# Designing a minibinder against a TusA family sulfurtransferase

The starting design is an 87-residue helical minibinder that rests its second and third helices against a TusA family sulfurtransferase from an Armatimonadota bacterium. All structures and binding effects here come from computation, not experiment.

Target: MTEIKADASLDCKGLLCPKPMVEMFKKMRGLIPGQILEVLSDDELAKKNIPDWCTKTGNEYLGFTEENKLLRFFVKKRA

Starting design: SNEEEEIEEDEKEFERILRKLEKRADRNPEFIREIAWIFRRFFKPAKKKNRRERIRNIIETARDVLEELEREEEEEEEEDDEEEKEN

Here is the predicted structure of the unmutated complex.
Amino acid sequence: MTEIKADASLDCKGLLCPKPMVEMFKKMRGLIPGQILEVLSDDELAKKNIPDWCTKTGNEYLGFTEENKLLRFFVKKRA
Amino acid sequence: SNEEEEIEEDEKEFERILRKLEKRADRNPEFIREIAWIFRRFFKPAKKKNRRERIRNIIETARDVLEELEREEEEEEEEDDEEEKEN
């Protein structure tokens, strides 16, 4: 089992897209390339929108986990 | 109905805010480009379930970003003016 360690965490539970992506963008500006951001969300739209955002911005999408209705996304800051 | 009229008014407000954000592209071209992409992407699926709530969330989010940019610009202008006046 691969365990991903995040360098920062952003709690977006209860927030609807696009607010999590705006917060992700702002948080990512403070990260060093290679650092990993964990994003917590309960909005199903994030399953498509976070990967799409990563593709647009060049950041690496590492995937998500889901337990009950809590989604945990992992995104790596691009170089 | 009233709900449809309120949504149309919200859409006009969103466009107004987005225009204000895009006018700031000269100062923050990369940031504005990405933020505008995000807002336009989510505004298009306004026909989804809970459409009104999502539109209001988009507007609130865009307004917060605009206010933050305006505050930062005012602080920069005040700093520059003070330096010029002391010379």
């Amino acid at each position: 089992m691969t365990e991903i360690k995040a360098d920062a965490s952003l709690d977006c539970k209860g927030l609807l897209c696009p607010k999590p992506m705006v917060e992700m963008f702002k948080k990512m500006r403070g990260l060093i390339p290679g650092q990993i951001l964990e994003v917590l969300s309960d909005d199903e739209l994030a399953k498509k929108n976070i990967p799409d955002w990563c593709t647009k911005t060049g950041n690496e999408y590492l995937g998500f986990t889901e337990e009950n209705k809590l989604l945990r996304f992992f995104v790596k800051k691009r170089a | 109905s009233n709900e449809e009229e309120e949504i149309e008014e919200d859409e006009k407000e969103f466009e107004r805010i987005l225009r204000k954000l895009e006018k700031r592209a000269d100062r923050n071209p990369e940031f504005i480009r990405e933020i505008a992409w995000i807002f336009r992407r989510f505004f298009k699926p306004a026909k989804k379930k809970n459409r009104r709530e999502r539109i209001r969330n988009i507007i609130e989010t865009a307004r917060d970003v605009l206010e933050e940019l305006e505050r930062e610009e005012e602080e920069e202008e005040e700093e520059d003016d003070e330096e010029e006046k002391e010379n």

Binder helix 2 lays Phe31, Ile35, Ile38, Phe39 and Phe42 along the target's Pro18, Met21, Val22 and Phe25. Helix 3 reaches the target's Leu16 and Cys17 loop. Every replacement below is in the binder, and each mutant is built on and compared with the best design so far.

## Mutant 1

Q: Phe39, in helix 2, packs against target Pro18 and Val22. What does F39M do?

A: Predicted binding is about the same, and the starting design stays. Methionine only grazes Val22, so the ring's contacts seem dispensable.

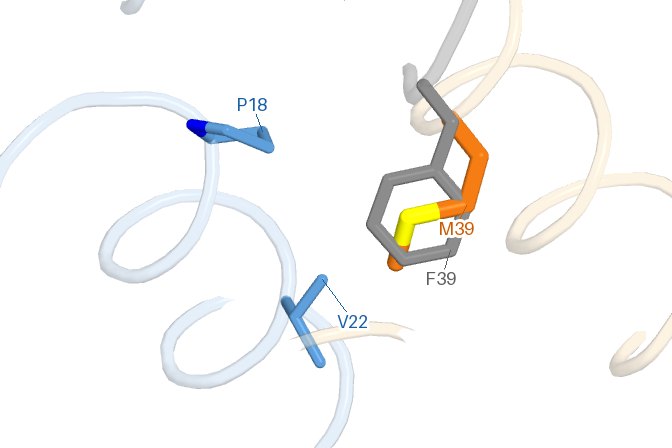
F39M beside target Pro18 and Val22, with the old side chain gray, the new one orange and target residues blue. Here and below, any dashes link polar atoms that lie close in one sampled model; the text follows the consensus of the predictions, so the two can differ.

## Mutant 2

Q: What if Phe39 gains a hydroxyl, F39Y, while K48P replaces a helix 2 lysine that brushes target Leu45?

A: Predicted binding is weaker, and both are dropped. The mutant cannot be placed reliably. Proline may disrupt the helix, or the hydroxyl may suit its nonpolar surroundings poorly.

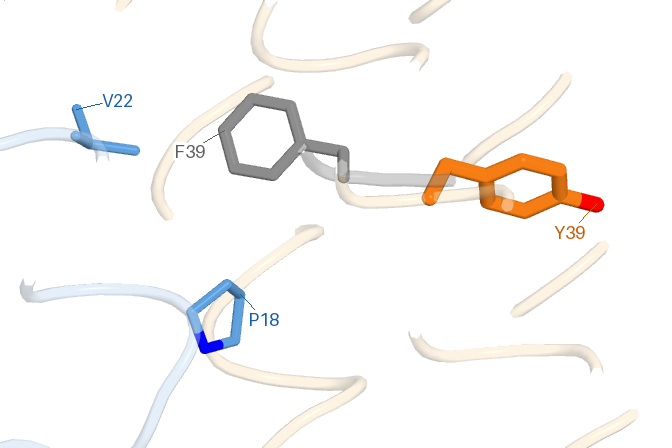
F39Y beside target Pro18 and Val22.

## Mutant 3

Q: Glu30, in helix 2, has no lasting target contact. Does reversing its charge, E30K, matter?

A: Predicted binding hardly moves, so Glu30 stays. The lysine approaches target Arg78, a like charge, but any repulsion appears small or offset.

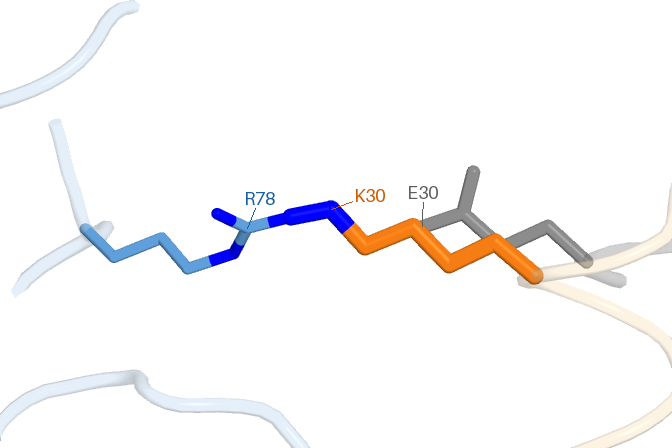
E30K near target Arg78.

## Mutant 4

Q: Glu34, in helix 2, lies against target Phe25, and Asn57, in helix 3, hydrogen-bonds to the backbone of target Leu16 and Cys17. How do E34Y and N57R fare?

A: Predicted binding is similar, and neither is kept. Tyr34 extends to target Lys56 and Thr57, while Arg57 packs against Leu16 and bonds only to the Cys17 backbone. Gains and losses may cancel.

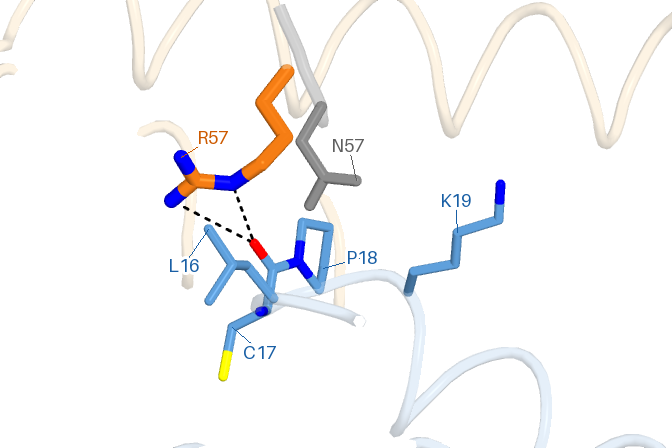
N57R beside target Leu16, Cys17, Pro18 and Lys19.

## Mutant 5

Q: Phe42, in helix 2, touches target Cys17, Pro18, Met21 and Asn49. What follows from F42H?

A: Predicted binding is stronger, making this the best design so far. Histidine gives up Met21, keeps the other contacts and hydrogen-bonds to Asn49. A polar ring probably suits this partly polar spot.

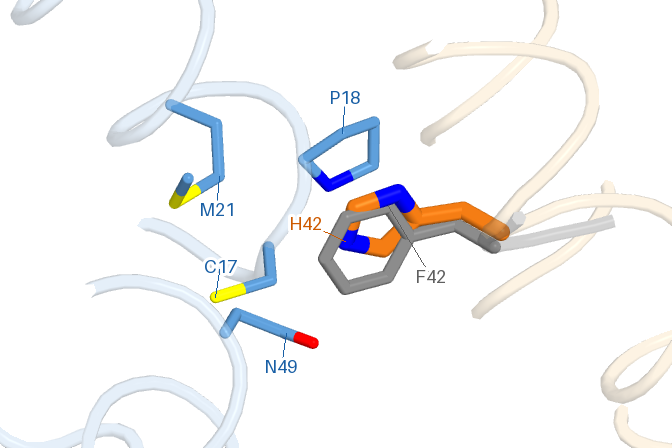
F42H among target Cys17, Pro18, Met21 and Asn49.

## Mutant 6

Q: In helix 2, Phe31 covers target Phe25 and Arg29, and Glu34 touches Phe25. What happens when both shrink, with F31L and E34D?

A: The pair gives weaker predicted binding and is discarded. Leu31 loses Arg29, and Asp34 leaves Phe25, just skimming target Lys56 and Thr57. Thinner cover around Phe25 may be responsible.

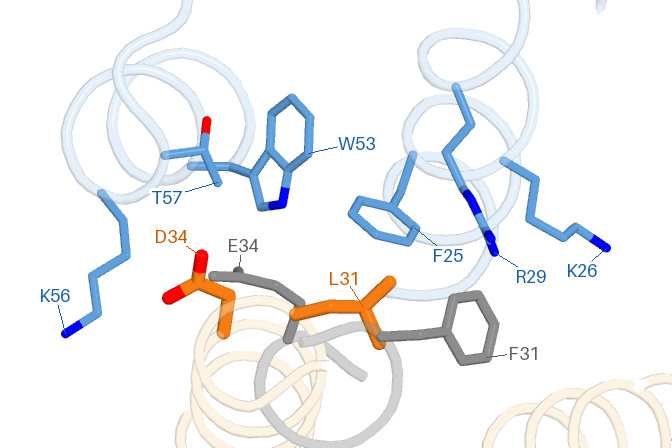
F31L and E34D near target Phe25, Arg29, Lys56 and Thr57.

## Mutant 7

Q: What does E34D do alone, shortening the glutamate that touches target Phe25?

A: Predicted binding is essentially unchanged, and Glu34 remains. Aspartate contacts target Phe25 and Lys56. This points to F31L, alone or in combination, as the problem in mutant 6.

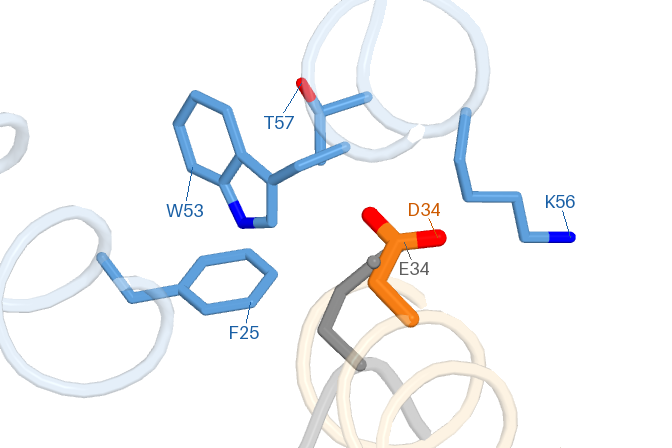
E34D near target Phe25 and Lys56.

## Mutant 8

Q: Glu53, in helix 3, rests on target Leu16. What comes of pairing E53R with E34D?

A: Predicted binding comes out weaker, so neither is adopted. Arg53 still touches Leu16, while Asp34 moves from target Phe25 to Thr57. Since E34D alone is tolerated, suspicion falls on E53R, though the contacts offer no clear reason.

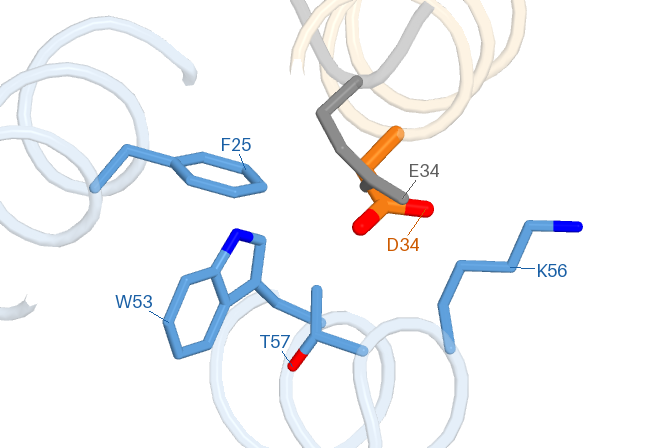
E34D near target Phe25 and Thr57.

## Mutant 9

Q: Arg41, in helix 2, hydrogen-bonds to target Asn49 and forms a salt bridge with Asp52, but sits near positive Lys48. How does R41Y fare with K20E, in helix 1 away from the interface?

A: Predicted binding is stronger, and both carry forward. Tyr41 packs against and hydrogen-bonds to Asn49 and Asp52, while Glu20 makes no steady contact. Keeping polar bonds without repelling Lys48 plausibly helps, though the replacements are not separated.

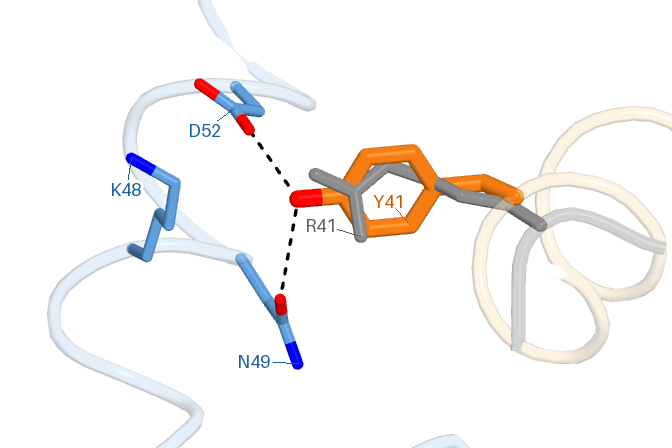
R41Y beside target Lys48, Asn49 and Asp52.

## Mutant 10

Q: Y41R undoes that tyrosine, and R54A trims a helix 3 arginine that pairs with target Asp43 and touches Leu45. What results?

A: The mutant is set aside, with weaker predicted binding. Arg41 regains its bridge to target Asp52 but again neighbours Lys48, and Ala54 loses its contacts. Either change could be costly.

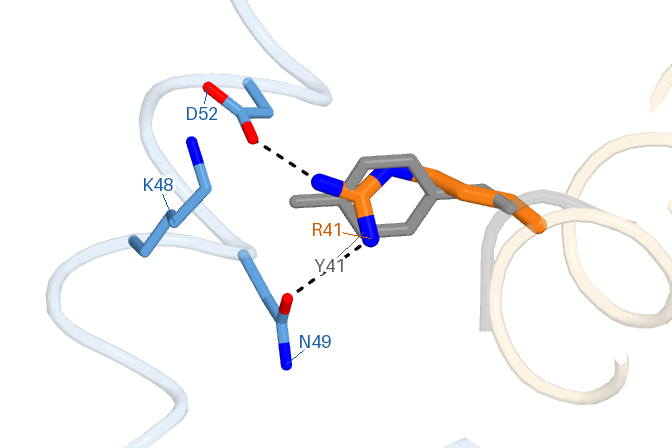
Y41R beside target Lys48, Asn49 and Asp52.

## Mutant 11

Q: Neither Asp10, in helix 1, nor Ile32, in helix 2, steadily touches the target. What do D10H and I32V do?

A: Stronger predicted binding makes this the best design so far. Neither new residue contacts the target, so any effect is presumably indirect. Binder Tyr41 gains target Met21 and Thr61 gains Pro18, but His42 loses its bond to Asn49, leaving no clear explanation.

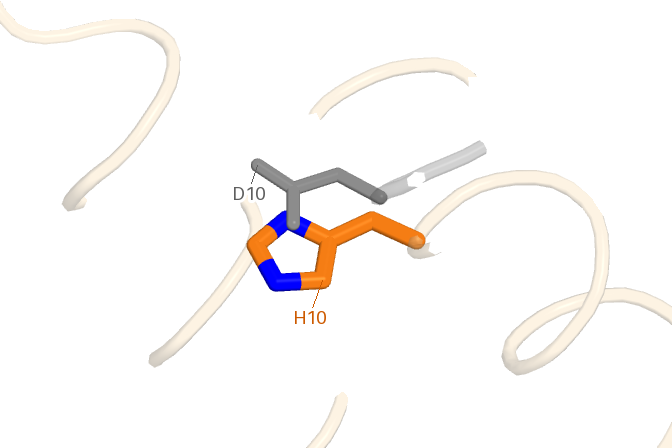
D10H, with no target residue close enough to draw.

## Mutant 12

Q: Ile38, in helix 2, now packs against target Met21, Val22 and Phe25. What about I38A with K49R, at a helix 2 position lacking target contacts?

A: Predicted binding is far weaker, and both are rejected. Ala38 merely brushes target Pro18 and Trp53, and Arg49 finds no partner. Lost hydrophobic packing is the likelier cause.

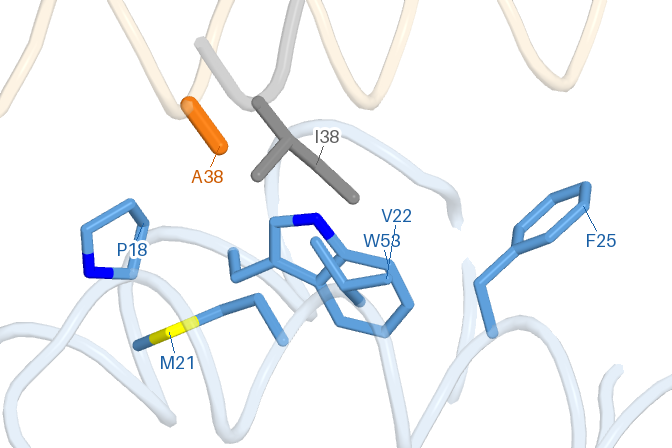
I38A facing target Pro18, Met21, Val22, Phe25 and Trp53.

## Mutant 13

Q: How does I38A fare alongside E34F, which replaces the glutamate on target Phe25 one turn away?

A: This pair also gives far weaker predicted binding and is dropped. Phe34 spreads over target Met21, Phe25, Trp53 and Thr57, while Ala38 only skims Pro18. The ring apparently cannot stand in for isoleucine.

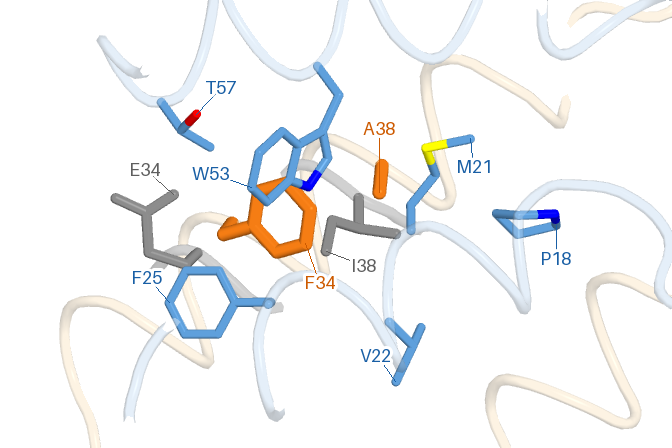
E34F and I38A near target Pro18, Met21, Phe25, Trp53 and Thr57.

## Mutant 14

Q: Tyr41 touches target Met21 and bonds to Asn49 and Asp52, while Arg52, in helix 3, has no steady contact. What do Y41K and R52P do?

A: Predicted binding is weaker, so neither stays. Lys41 bridges to target Asp52 but loses Met21 and Asn49 and sits near Lys48. That fits a preference for tyrosine, although the proline, which makes no target contact, could also distort helix 3.

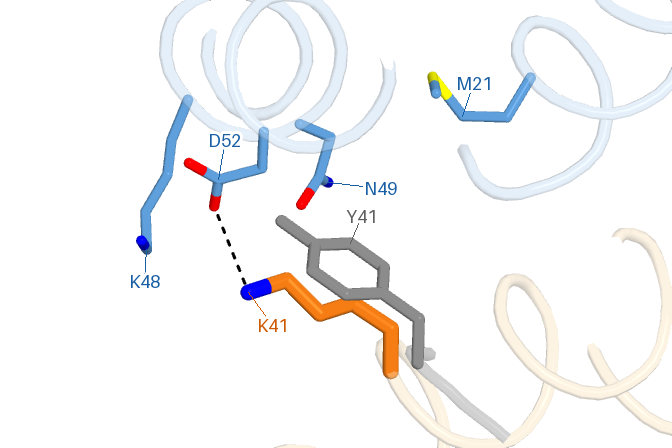
Y41K beside target Met21, Lys48, Asn49 and Asp52.

## Mutant 15

Q: What does E34F do by itself, in place of the glutamate on target Phe25?

A: Predicted binding is far weaker, and Glu34 is retained. Phe34 touches target Phe25, Lys56 and Thr57, while binder Ile35 loses Phe25 and Ile38 loses Val22. Tyrosine makes similar contacts harmlessly in mutant 4, an earlier background, so the trouble may be lost polarity rather than bulk.

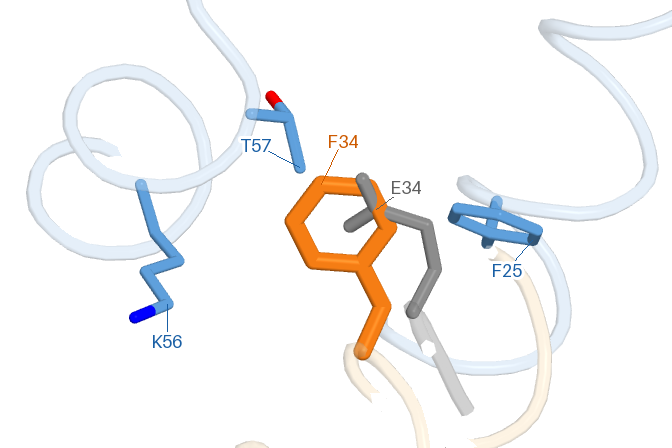
E34F beside target Phe25, Lys56 and Thr57.

## Mutant 16

Q: And what of I38A alone, trimming the isoleucine on target Met21, Val22 and Phe25?

A: It suffices to make predicted binding far weaker, so Ile38 stays. Alanine scarcely reaches target Pro18, and binder Tyr41 loses packing against Met21 and Asp52. Isoleucine probably fills the hydrophobic centre and steadies its neighbours.

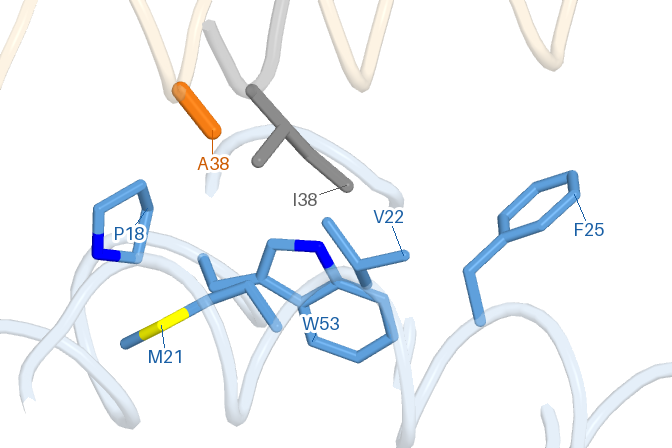
I38A facing target Pro18, Met21, Val22, Phe25 and Trp53.

## Mutant 17

Q: Phe14, in helix 1, and Asn28, in the loop before helix 2, lack steady target contacts. What follows from F14Y and N28D?

A: Predicted binding is stronger, and both are kept. Asp28 forms a salt bridge with target Arg29, while Tyr14 stays off the interface. The charge pair is a plausible cause, though F14Y may contribute.

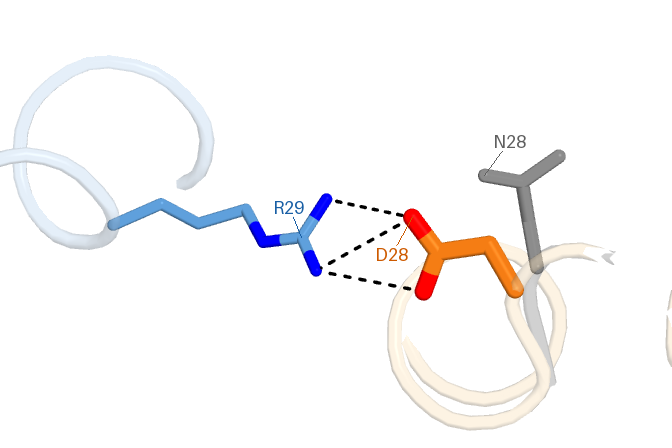
N28D beside target Arg29.

## Mutant 18

Q: Glu34 now touches target Phe25 and forms a salt bridge with Lys56, while binder Lys49 has no contact. How do E34F and K49R fare?

A: With far weaker predicted binding, the pair is discarded. Phe34 keeps Phe25 but cannot pair with Lys56, and binder Arg49 makes no contact. Mutant 15 suggests E34F is enough to explain this.

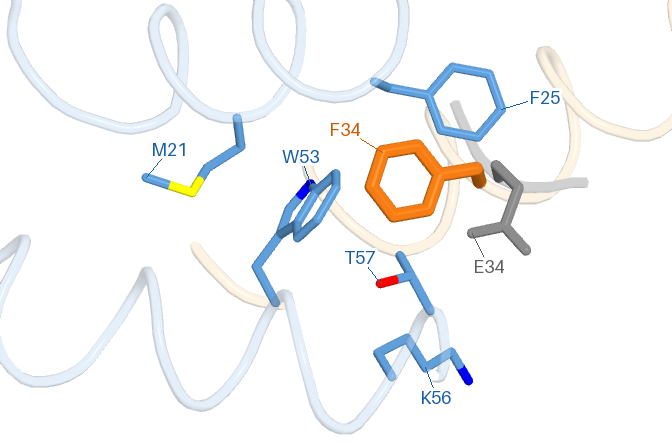
E34F near target Phe25 and Lys56.

## What the target wants

The best design overall is mutant 17, with far stronger predicted binding than the start. It carries D10H, F14Y, K20E, N28D, I32V, R41Y and F42H.

Final design: SNEEEEIEEHEKEYERILRELEKRADRDPEFVREIAWIFRYHFKPAKKKNRRERIRNIIETARDVLEELEREEEEEEEEDDEEEKEN

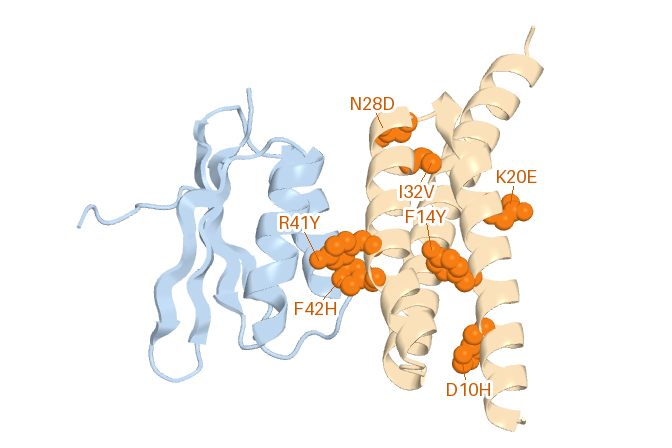
The final complex, with the target pale blue, the binder pale orange and side chains that differ from the start as orange spheres.

The predictions favor a hydrophobic centre with polar edges. Binder position 38 needs a substantial nonpolar side chain, such as isoleucine, against target Met21, Val22 and Phe25. Binder Phe31 and Ile35 extend that cover, Trp37 lies on target Trp53, and position 39 accepts phenylalanine or methionine.

Toward target Asn49 and Asp52, polar rings are favored: histidine at binder position 42 and, less certainly, tyrosine at 41. Acidic binder residues complement the target's positive rim, with Asp28 and Glu30 facing Arg29, Glu34 facing Lys56 and Glu68 facing Lys26.

The predictions argue most clearly against alanine at binder position 38 and phenylalanine at 34. Leucine at 31, a positive charge at 41 or 53, and prolines within helices also look unfavorable, though each appears only alongside another replacement.